# Mutating a nanobody against a subtilisin inhibitor domain-containing protein

The target is a subtilisin inhibitor domain-containing protein from Couchioplanes caeruleus.

Target sequence: MGTGVLAATAAPAVAAPAAASSTLALMVHDQTGAEPRMALLTCQPAGGAHPQAAGACTAVATVNGHLGVLDLNPNGACTREYQPVTASALGYWEGRPVRYSETFSNRCEMLRQTGPIFDF

Starting nanobody, numbered sequentially along the chain: QVQLVETGGGLVQAGGSLRLSCAASGNTSSIFLMGWFRQAPGKQRELVAAITNGGVTDYADSVKGRFTISRDNTKGSVYLQMNSLKPEDTAVYYCAALDRGYRGPGFSYWGRGTQVTVSS

Predicted structure:
Amino acid sequence: MGTGVLAATAAPAVAAPAAASSTLALMVHDQTGAEPRMALLTCQPAGGAHPQAAGACTAVATVNGHLGVLDLNPNGACTREYQPVTASALGYWEGRPVRYSETFSNRCEMLRQTGPIFDF
Amino acid sequence: QVQLVETGGGLVQAGGSLRLSCAASGNTSSIFLMGWFRQAPGKQRELVAAITNGGVTDYADSVKGRFTISRDNTKGSVYLQMNSLKPEDTAVYYCAALDRGYRGPGFSYWGRGTQVTVSS
Repeated sequence: MGTGVLAATAAPAVAAPAAASSTLALMVHDQTGAEPRMALLTCQPAGGAHPQAAGACTAVATVNGHLGVLDLNPNGACTREYQPVTASALGYWEGRPVRYSETFSNRCEMLRQTGPIFDF
Repeated sequence: QVQLVETGGGLVQAGGSLRLSCAASGNTSSIFLMGWFRQAPGKQRELVAAITNGGVTDYADSVKGRFTISRDNTKGSVYLQMNSLKPEDTAVYYCAALDRGYRGPGFSYWGRGTQVTVSS
């Protein structure tokens, strides 16, 4: 490992192909609205049907796919209106299964915490 | 290009069980997610259960512990085992599928639905 094999590292860091295996079905369902809104997000490269795919992928990467720990704007202010909305995700982040669901008191609180990920 | 056909609906007494089947035909190789939705009269359609092509599942809180979604990737079929049925489970149940390449709102394909009626 380190003896004369530096030439074997000449390939530019073929970064983890696991990043190309990130695919999340994202859902937003408000309890007063019609059908849930859906967006398929793919990452590395950013894509799918998500309208803010690049920003969403960056946001998910900051928490390594652990969406339950997101709080992207902890000092943001929101109304206190109770219009519950549920954000959920099902799929894979870099090969790891992702299962996430959280209900927020309103859309403002959802967007404050999750940023572009569920902004669709 | 993909057609979904639900079977297995019917009338059942409260506390009983029912198994729904969803047969997918056509070019199903790129389906990422399949799921079951239901809609009771006068209510919004809601997600009941979903499963990825790799077997990761999630459920609505109202059916956890009673319903089980499963997938046979060889046949391209998805099943919903419904146990301990309640009158509140009465609805039309729809199978839906999300294609990896789909660039639109909601799910890519929907079945016509199958009626489930739970009598007390």

All structures and binding outcomes here are computed predictions, not measurements.

## G54P and Y102R

With G54P in CDR2 and Y102R in CDR3, the variant is expected to be a much weaker binder than the starting design. The backbone of G54 hydrogen-bonds to target Y92. Proline, which is rigid and lacks an amide hydrogen, only rests against that ring, and binder T52 loses its hydrogen bond to Y92 too. Position 102 grazes target A49 either way, so proline is the likelier cause, though it is not tested alone. Neither mutation is kept.

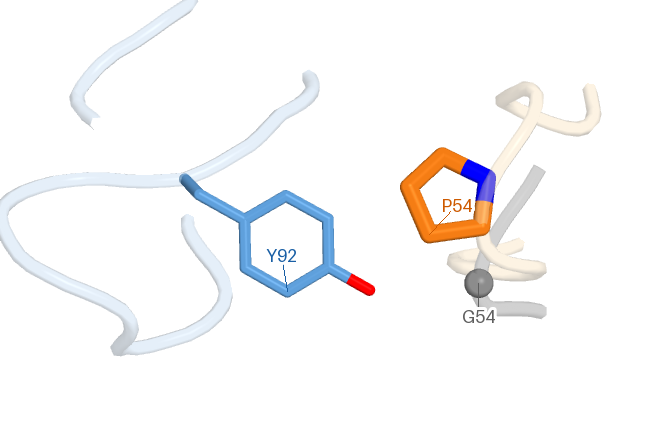
G54P beside target Y92, with the old side chain in gray, the new one in orange and target residues in blue. The close-ups each come from a single predicted structure, whose polar contacts are dashed; some don't hold up in repeat predictions, and the text doesn't count them.

## T52F and G55V

Pairing T52F with G55V, both in CDR2, is expected to give a much weaker binder. Phenylalanine gives up the threonine's hydrogen bond to target Y92 and spreads onto target T23, A25 and G91, while position 55 stays peripheral. The nanobody shifts, and its F32 loses target T23, G91 and Y92, which suggests that the two phenylalanines compete for one patch. The starting sequence remains the working design.

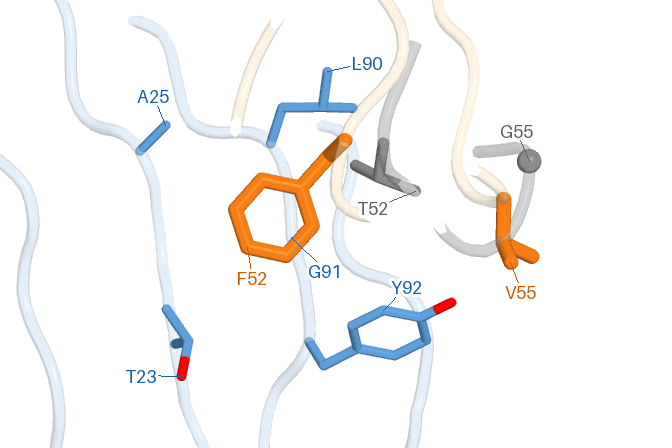
T52F and G55V with target T23, A25, L90, G91 and Y92.

## F32I and D58A

The variant carrying F32I in CDR1 and D58A in CDR2 is expected to be a far weaker binder and is dropped. In the working design, F32 lies against target T23, L40, G91 and Y92, and D58 against target L90 and R99. The variant cannot be placed reliably on the target. Losing a broad ring could be responsible, as could losing a carboxylate near an arginine.

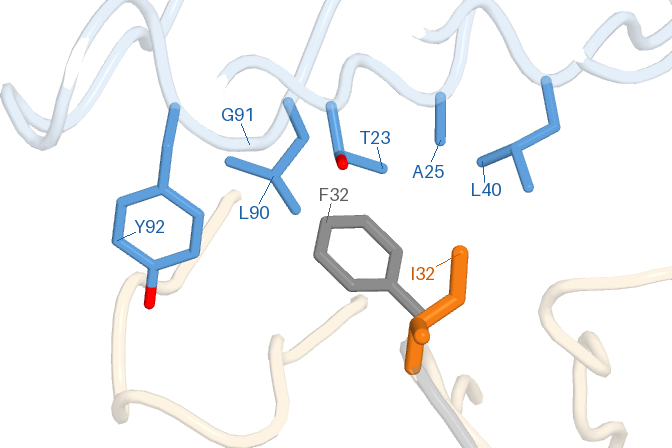
F32I laid onto the working design's pose, among target T23, L40, G91 and Y92.

## R100E

R100E, a charge reversal in CDR3, is expected to make the nanobody a stronger binder. Arginine hydrogen-bonds to target T23, whereas glutamate only brushes target L40, so the local contacts do not explain the gain. Farther off, framework F37 meets target P36, and framework Q44 gains a hydrogen bond to the backbone of target Q31 while leaving A34. Contact with target R99 passes from binder D58 to V56. The interface may settle better as a whole, and R100E enters the working design.

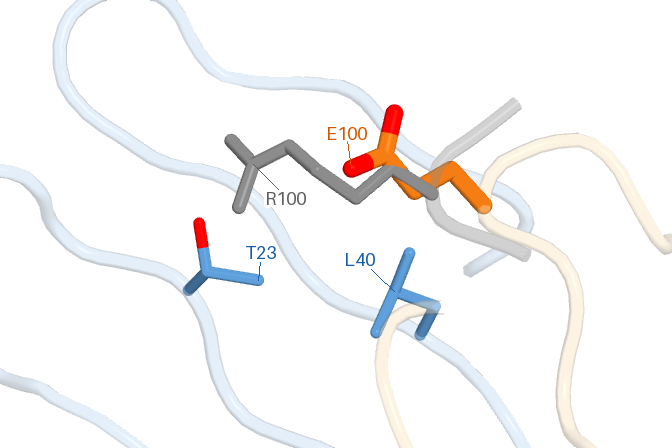
R100E with target T23 and L40.

## G54W and E100M

Combining G54W in CDR2 with E100M in CDR3 is expected to yield a much weaker binder. Tryptophan leans on target Y92, which glycine hardly reaches in this working design, and methionine stays at the edge of target L40, as glutamate does. Binder F37 loses target P36. The added aromatic contact may come at the cost of a turn that needs glycine's flexibility. Both mutations are discarded.

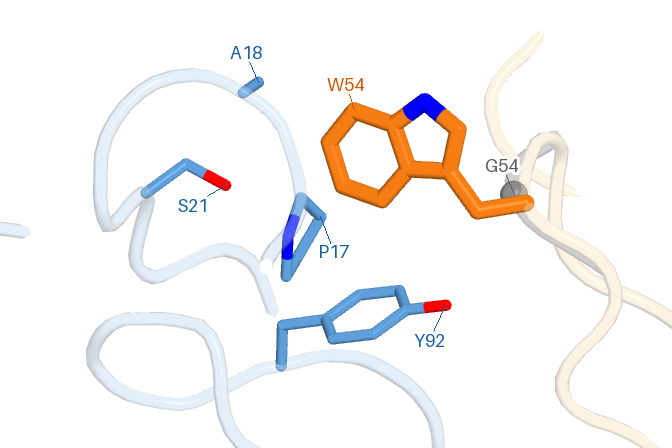
G54W with target P17, A18, S21 and Y92.

## F107W

After F107W in CDR3, the nanobody is expected to bind about as well as before. Either ring lies on target M38, a common pairing of an aromatic side chain with methionine. The larger indole finds no new partner, while binder L33 loses target L90 and binder F37 loses target P36. Extra size seems to offer nothing here, and F107 stays.

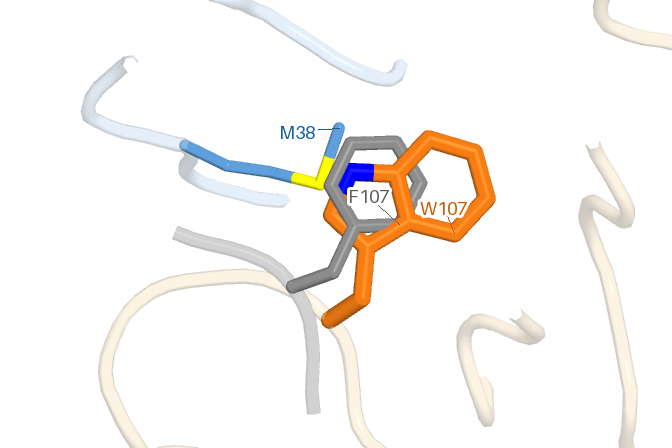
F107W against target M38.

## T52N and V56I

T52N and V56I, both in CDR2, together produce what is expected to be a far weaker binder. T52 touches target L90 and hydrogen-bonds to Y92, while V56 sits among target Y92, P97 and R99. The variant has no dependable binding geometry, so its contacts are unknown. Both changes are chemically modest, which hints at a close fit at one or both sites. The working design stands.

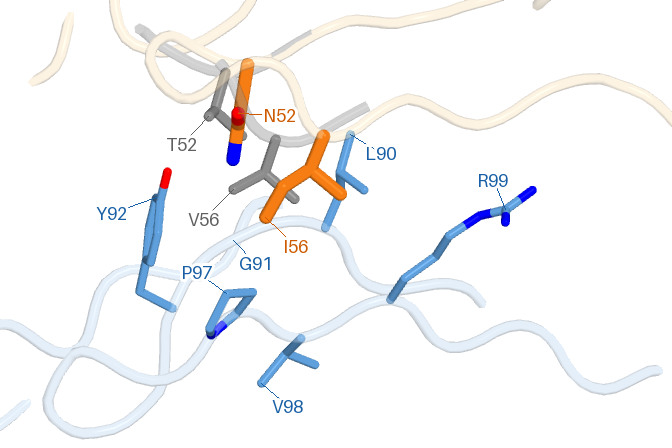
T52N and V56I with target L90, Y92, P97 and R99.

## F32M and D58E

With F32M in CDR1 and D58E in CDR2, a much weaker binder is expected. Methionine keeps the hydrophobic character of F32 but lacks the flat ring that spans target T23, A25, L40, G91 and Y92. Glutamate keeps the charge of D58, beside target L90, but is longer. No trustworthy pose emerges, suggesting that shape matters at one or both positions. The pair is set aside.

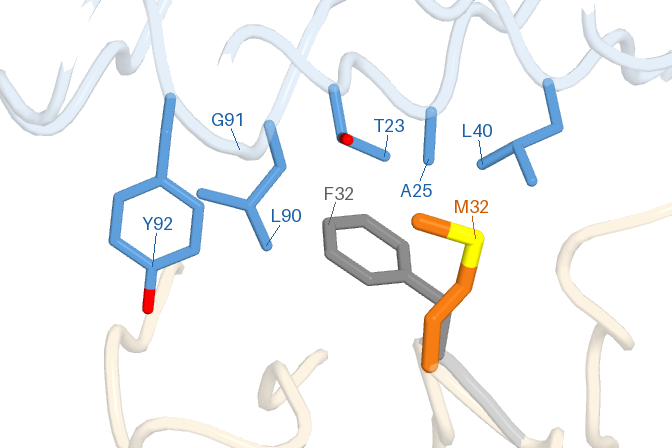
F32M superimposed on the working design's pose, with target T23, A25, L40 and Y92.

## G54S and D99Y

G54S in CDR2, made alongside D99Y in CDR3, is expected to leave a far weaker binder. Serine adds packing and a hydrogen bond to target Y92, and position 99 remains in marginal contact with target L40. Binder W110 reaches target E35, while binder Q44 loses its packing against target G33. These contacts do not account for so large a decline, which may instead reflect altered loop conformations. Neither change is carried forward.

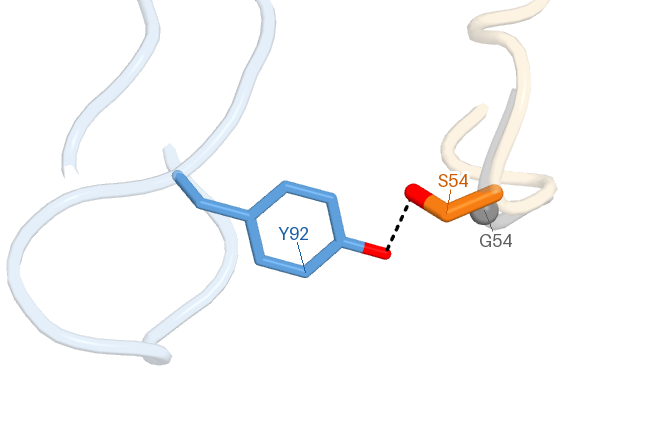
G54S next to target Y92.

## T52F and R103E

A variant with T52F in CDR2 and R103E in CDR3 is expected to be a much weaker binder and is not retained. It removes the hydroxyl that bonds to target Y92 and reverses the charge of a side chain resting on target A49. Its placement is too uncertain to show new contacts. Crowding by phenylalanine would fit both T52F variants, but the charge reversal may also contribute.

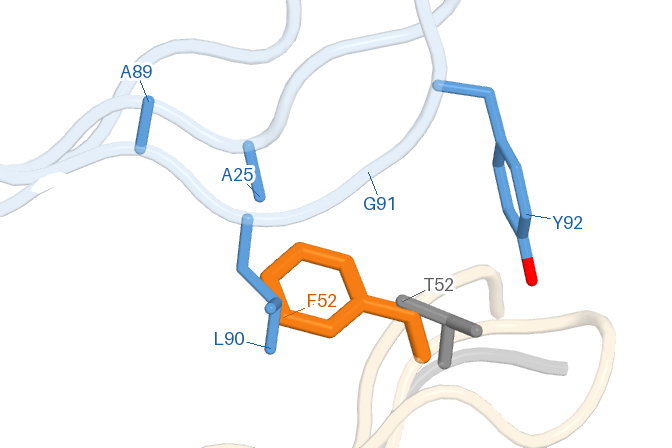
T52F overlaid on the working design's pose, with target A25, L90, G91 and Y92.

## T52L and G104L

T52L in CDR2 and G104L in CDR3 are together expected to make a stronger binder. L52 forgoes the hydrogen bond to target Y92 but lies against target L90, G91 and Y92, so that bond appears dispensable. L104 just reaches target A49, where glycine has no steady contact. Among other adjustments, binder L98 gains target M38 and binder V56 loses target Y92. Either leucine could be responsible, and both join the working design.

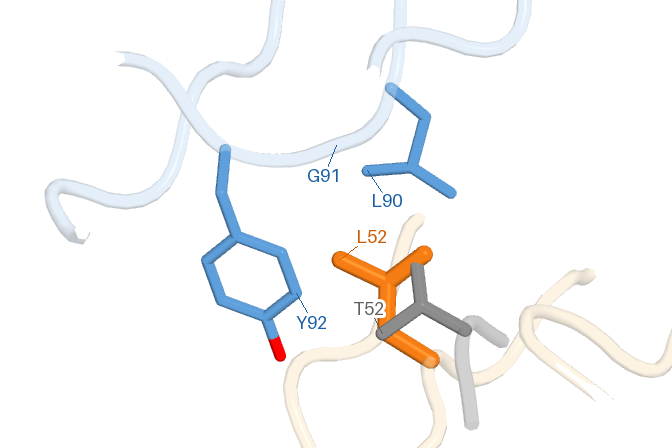
T52L with target L90, G91 and Y92.

## L52T and P105I

The reversion L52T in CDR2, combined with P105I in CDR3, is expected to give a stronger binder. Threonine recovers its hydrogen bond to target Y92, and binder V56 returns to that ring. Where proline only skims target M38 and A49, isoleucine settles against target R37, A39 and F120. A branched hydrocarbon plausibly suits this patch of methyl group, aromatic ring and arginine stem, although the two mutations are not tested separately. The working design takes both and retains E100 and L104.

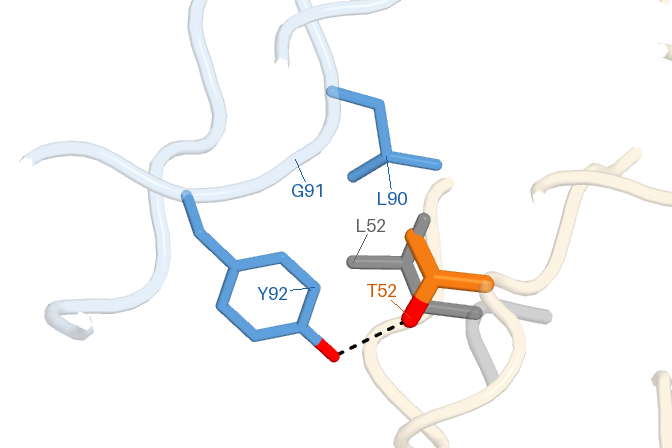
L52T with target L90, G91 and Y92.

## E100M

On its own, E100M in CDR3 is expected to make neither a stronger nor a weaker binder. Methionine reaches target T23, whereas glutamate only grazes target L40, yet the added contact brings no clear benefit, and E100 stays. A negative charge thus seems unnecessary here, and R100E may have helped by removing arginine. The result also points to G54W as the liability in the earlier pair, though the background has since changed.

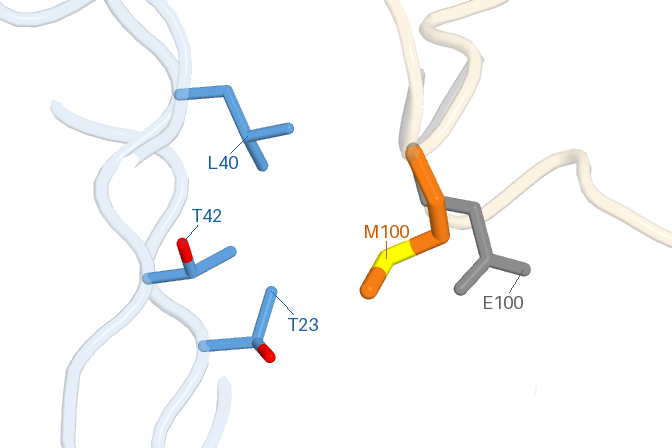
E100M with target T23, L40 and T42.

## V56K and R103D

Introducing V56K in CDR2 and R103D in CDR3 is expected to produce a far weaker binder. V56 fits against target Y92, P97 and R99, and R103 now rests on target G48. Lysine would bring a positive charge close to the target's arginine, while aspartate would shorten the CDR3 side chain and reverse its charge. Without a reliable pose, both explanations remain conjecture. The variant is dropped.

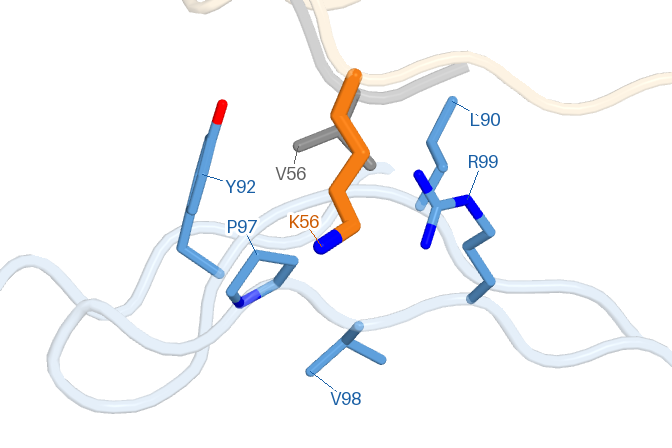
V56K placed on the working design's pose, near target Y92, P97 and R99.

## D99S and I105V

The CDR3 mutations D99S and I105V are expected to result in a weaker binder. Valine, one carbon smaller than isoleucine, keeps target R37 but loses A39 and F120. Position 99 remains at the fringe of target L40, and binder L98 loses target M38. The pattern supports the idea that isoleucine's reach matters, though serine could also disturb the loop. D99 and I105 are retained.

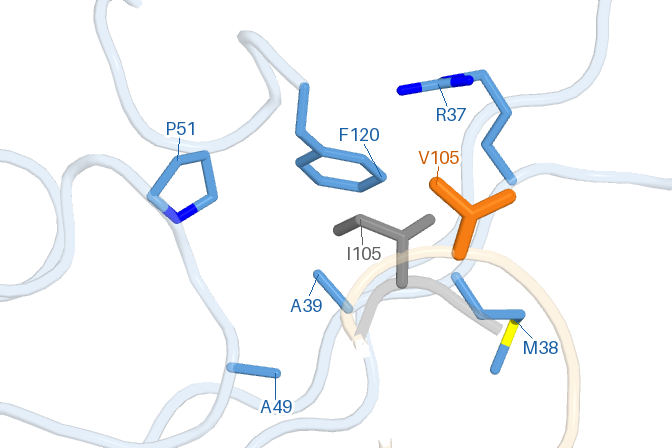
I105V with target R37, A39 and F120.

## I51Y and L98A

With I51Y in CDR2 and L98A in CDR3, the nanobody is expected to be a much weaker binder. I51 scarcely meets target L90, whereas L98 bridges target M38 and L40. The variant finds no convincing position on the target. Alanine is probably too short to cover that hydrophobic pair, and a bulky tyrosine might distort the base of CDR2. The working design is unchanged.

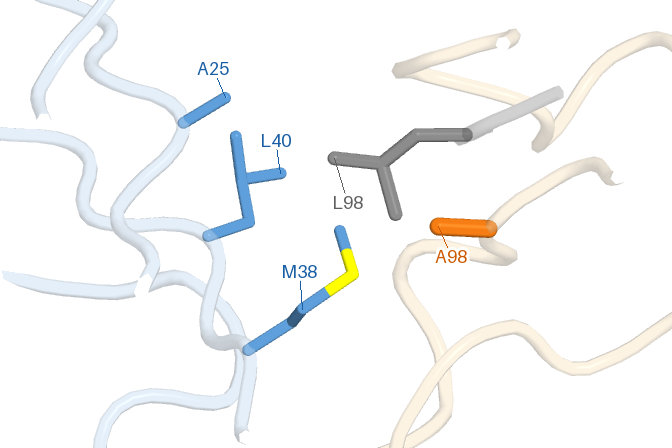
L98A with target A25, M38 and L40.

## F32W

The single CDR1 mutation F32W is expected to give a weaker binder. Tryptophan meets the same target residues as phenylalanine: T23, L40, G91 and Y92. However, binder L33 loses target L90, and the backbone of binder G54 loses its hydrogen bond to target Y92. The larger ring appears to displace its neighbors without gaining a partner, so F32 is kept.

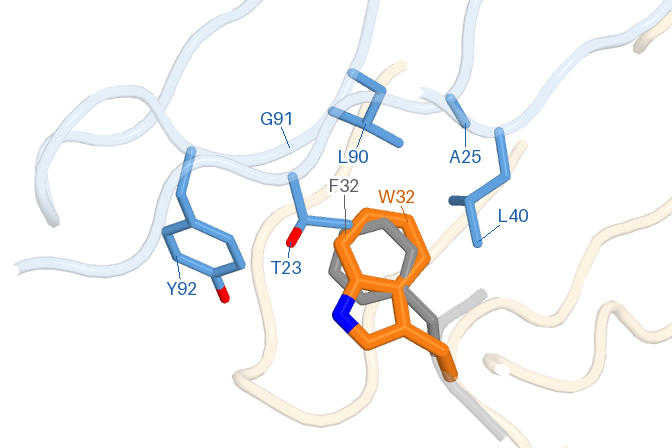
F32W among target T23, L40, G91 and Y92.

## The design with R100E, G104L and P105I

The best design overall carries R100E, G104L and P105I, all in CDR3, with threonine restored at position 52. It is expected to be a much stronger binder than the starting nanobody, and its interface is predicted with confidence.

Final sequence: QVQLVETGGGLVQAGGSLRLSCAASGNTSSIFLMGWFRQAPGKQRELVAAITNGGVTDYADSVKGRFTISRDNTKGSVYLQMNSLKPEDTAVYYCAALDEGYRLIGFSYWGRGTQVTVSS

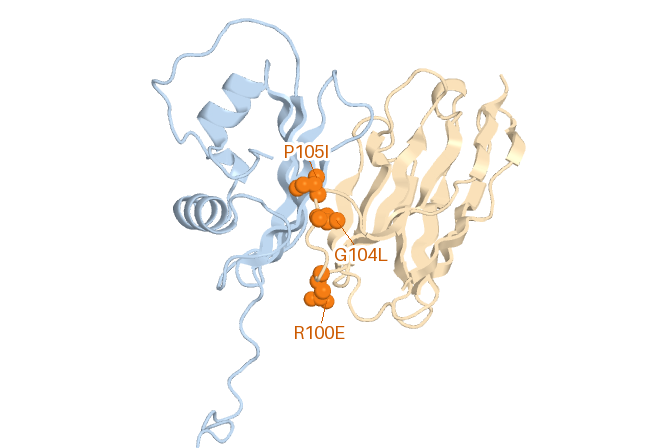
The final complex, with the target in pale blue, the binder in pale orange and the side chains from R100E, G104L and P105I as orange spheres.

## What this target wants from a binder

Around target L90 and Y92, the predictions favor close-fitting side chains in CDR1 and CDR2. Phenylalanine is preferred to tryptophan at binder position 32, threonine or leucine is accommodated at 52, and L33, G54, V56 and D58 complete the patch. Every variant that replaces G54, V56 or D58, puts phenylalanine or asparagine at 52, or removes the ring at 32 is predicted to bind much more weakly, though each carries a second mutation.

Along target R37 to L40, the predictions favor a hydrophobic CDR3: leucine at 98, isoleucine at 105 reaching target A39 and F120, and an aromatic ring at 107 over target M38. The backbone of binder G106 also hydrogen-bonds to that methionine's backbone. Binder position 100 does well with glutamate or methionine in place of arginine, while the separate contribution of L104 is unknown. Acidic replacements for binder R103 look best avoided, again on the evidence of paired mutations.

The framework contributes contacts that no mutation tests directly. Binder F37 and L47 cover target M27, binder Q44 hydrogen-bonds to the backbone of target D30, Q31 and G33, and binder R45 forms a salt bridge with target E35. Overall, the predictions favor extending hydrophobic contact from CDR3 while avoiding large aromatic additions around target Y92.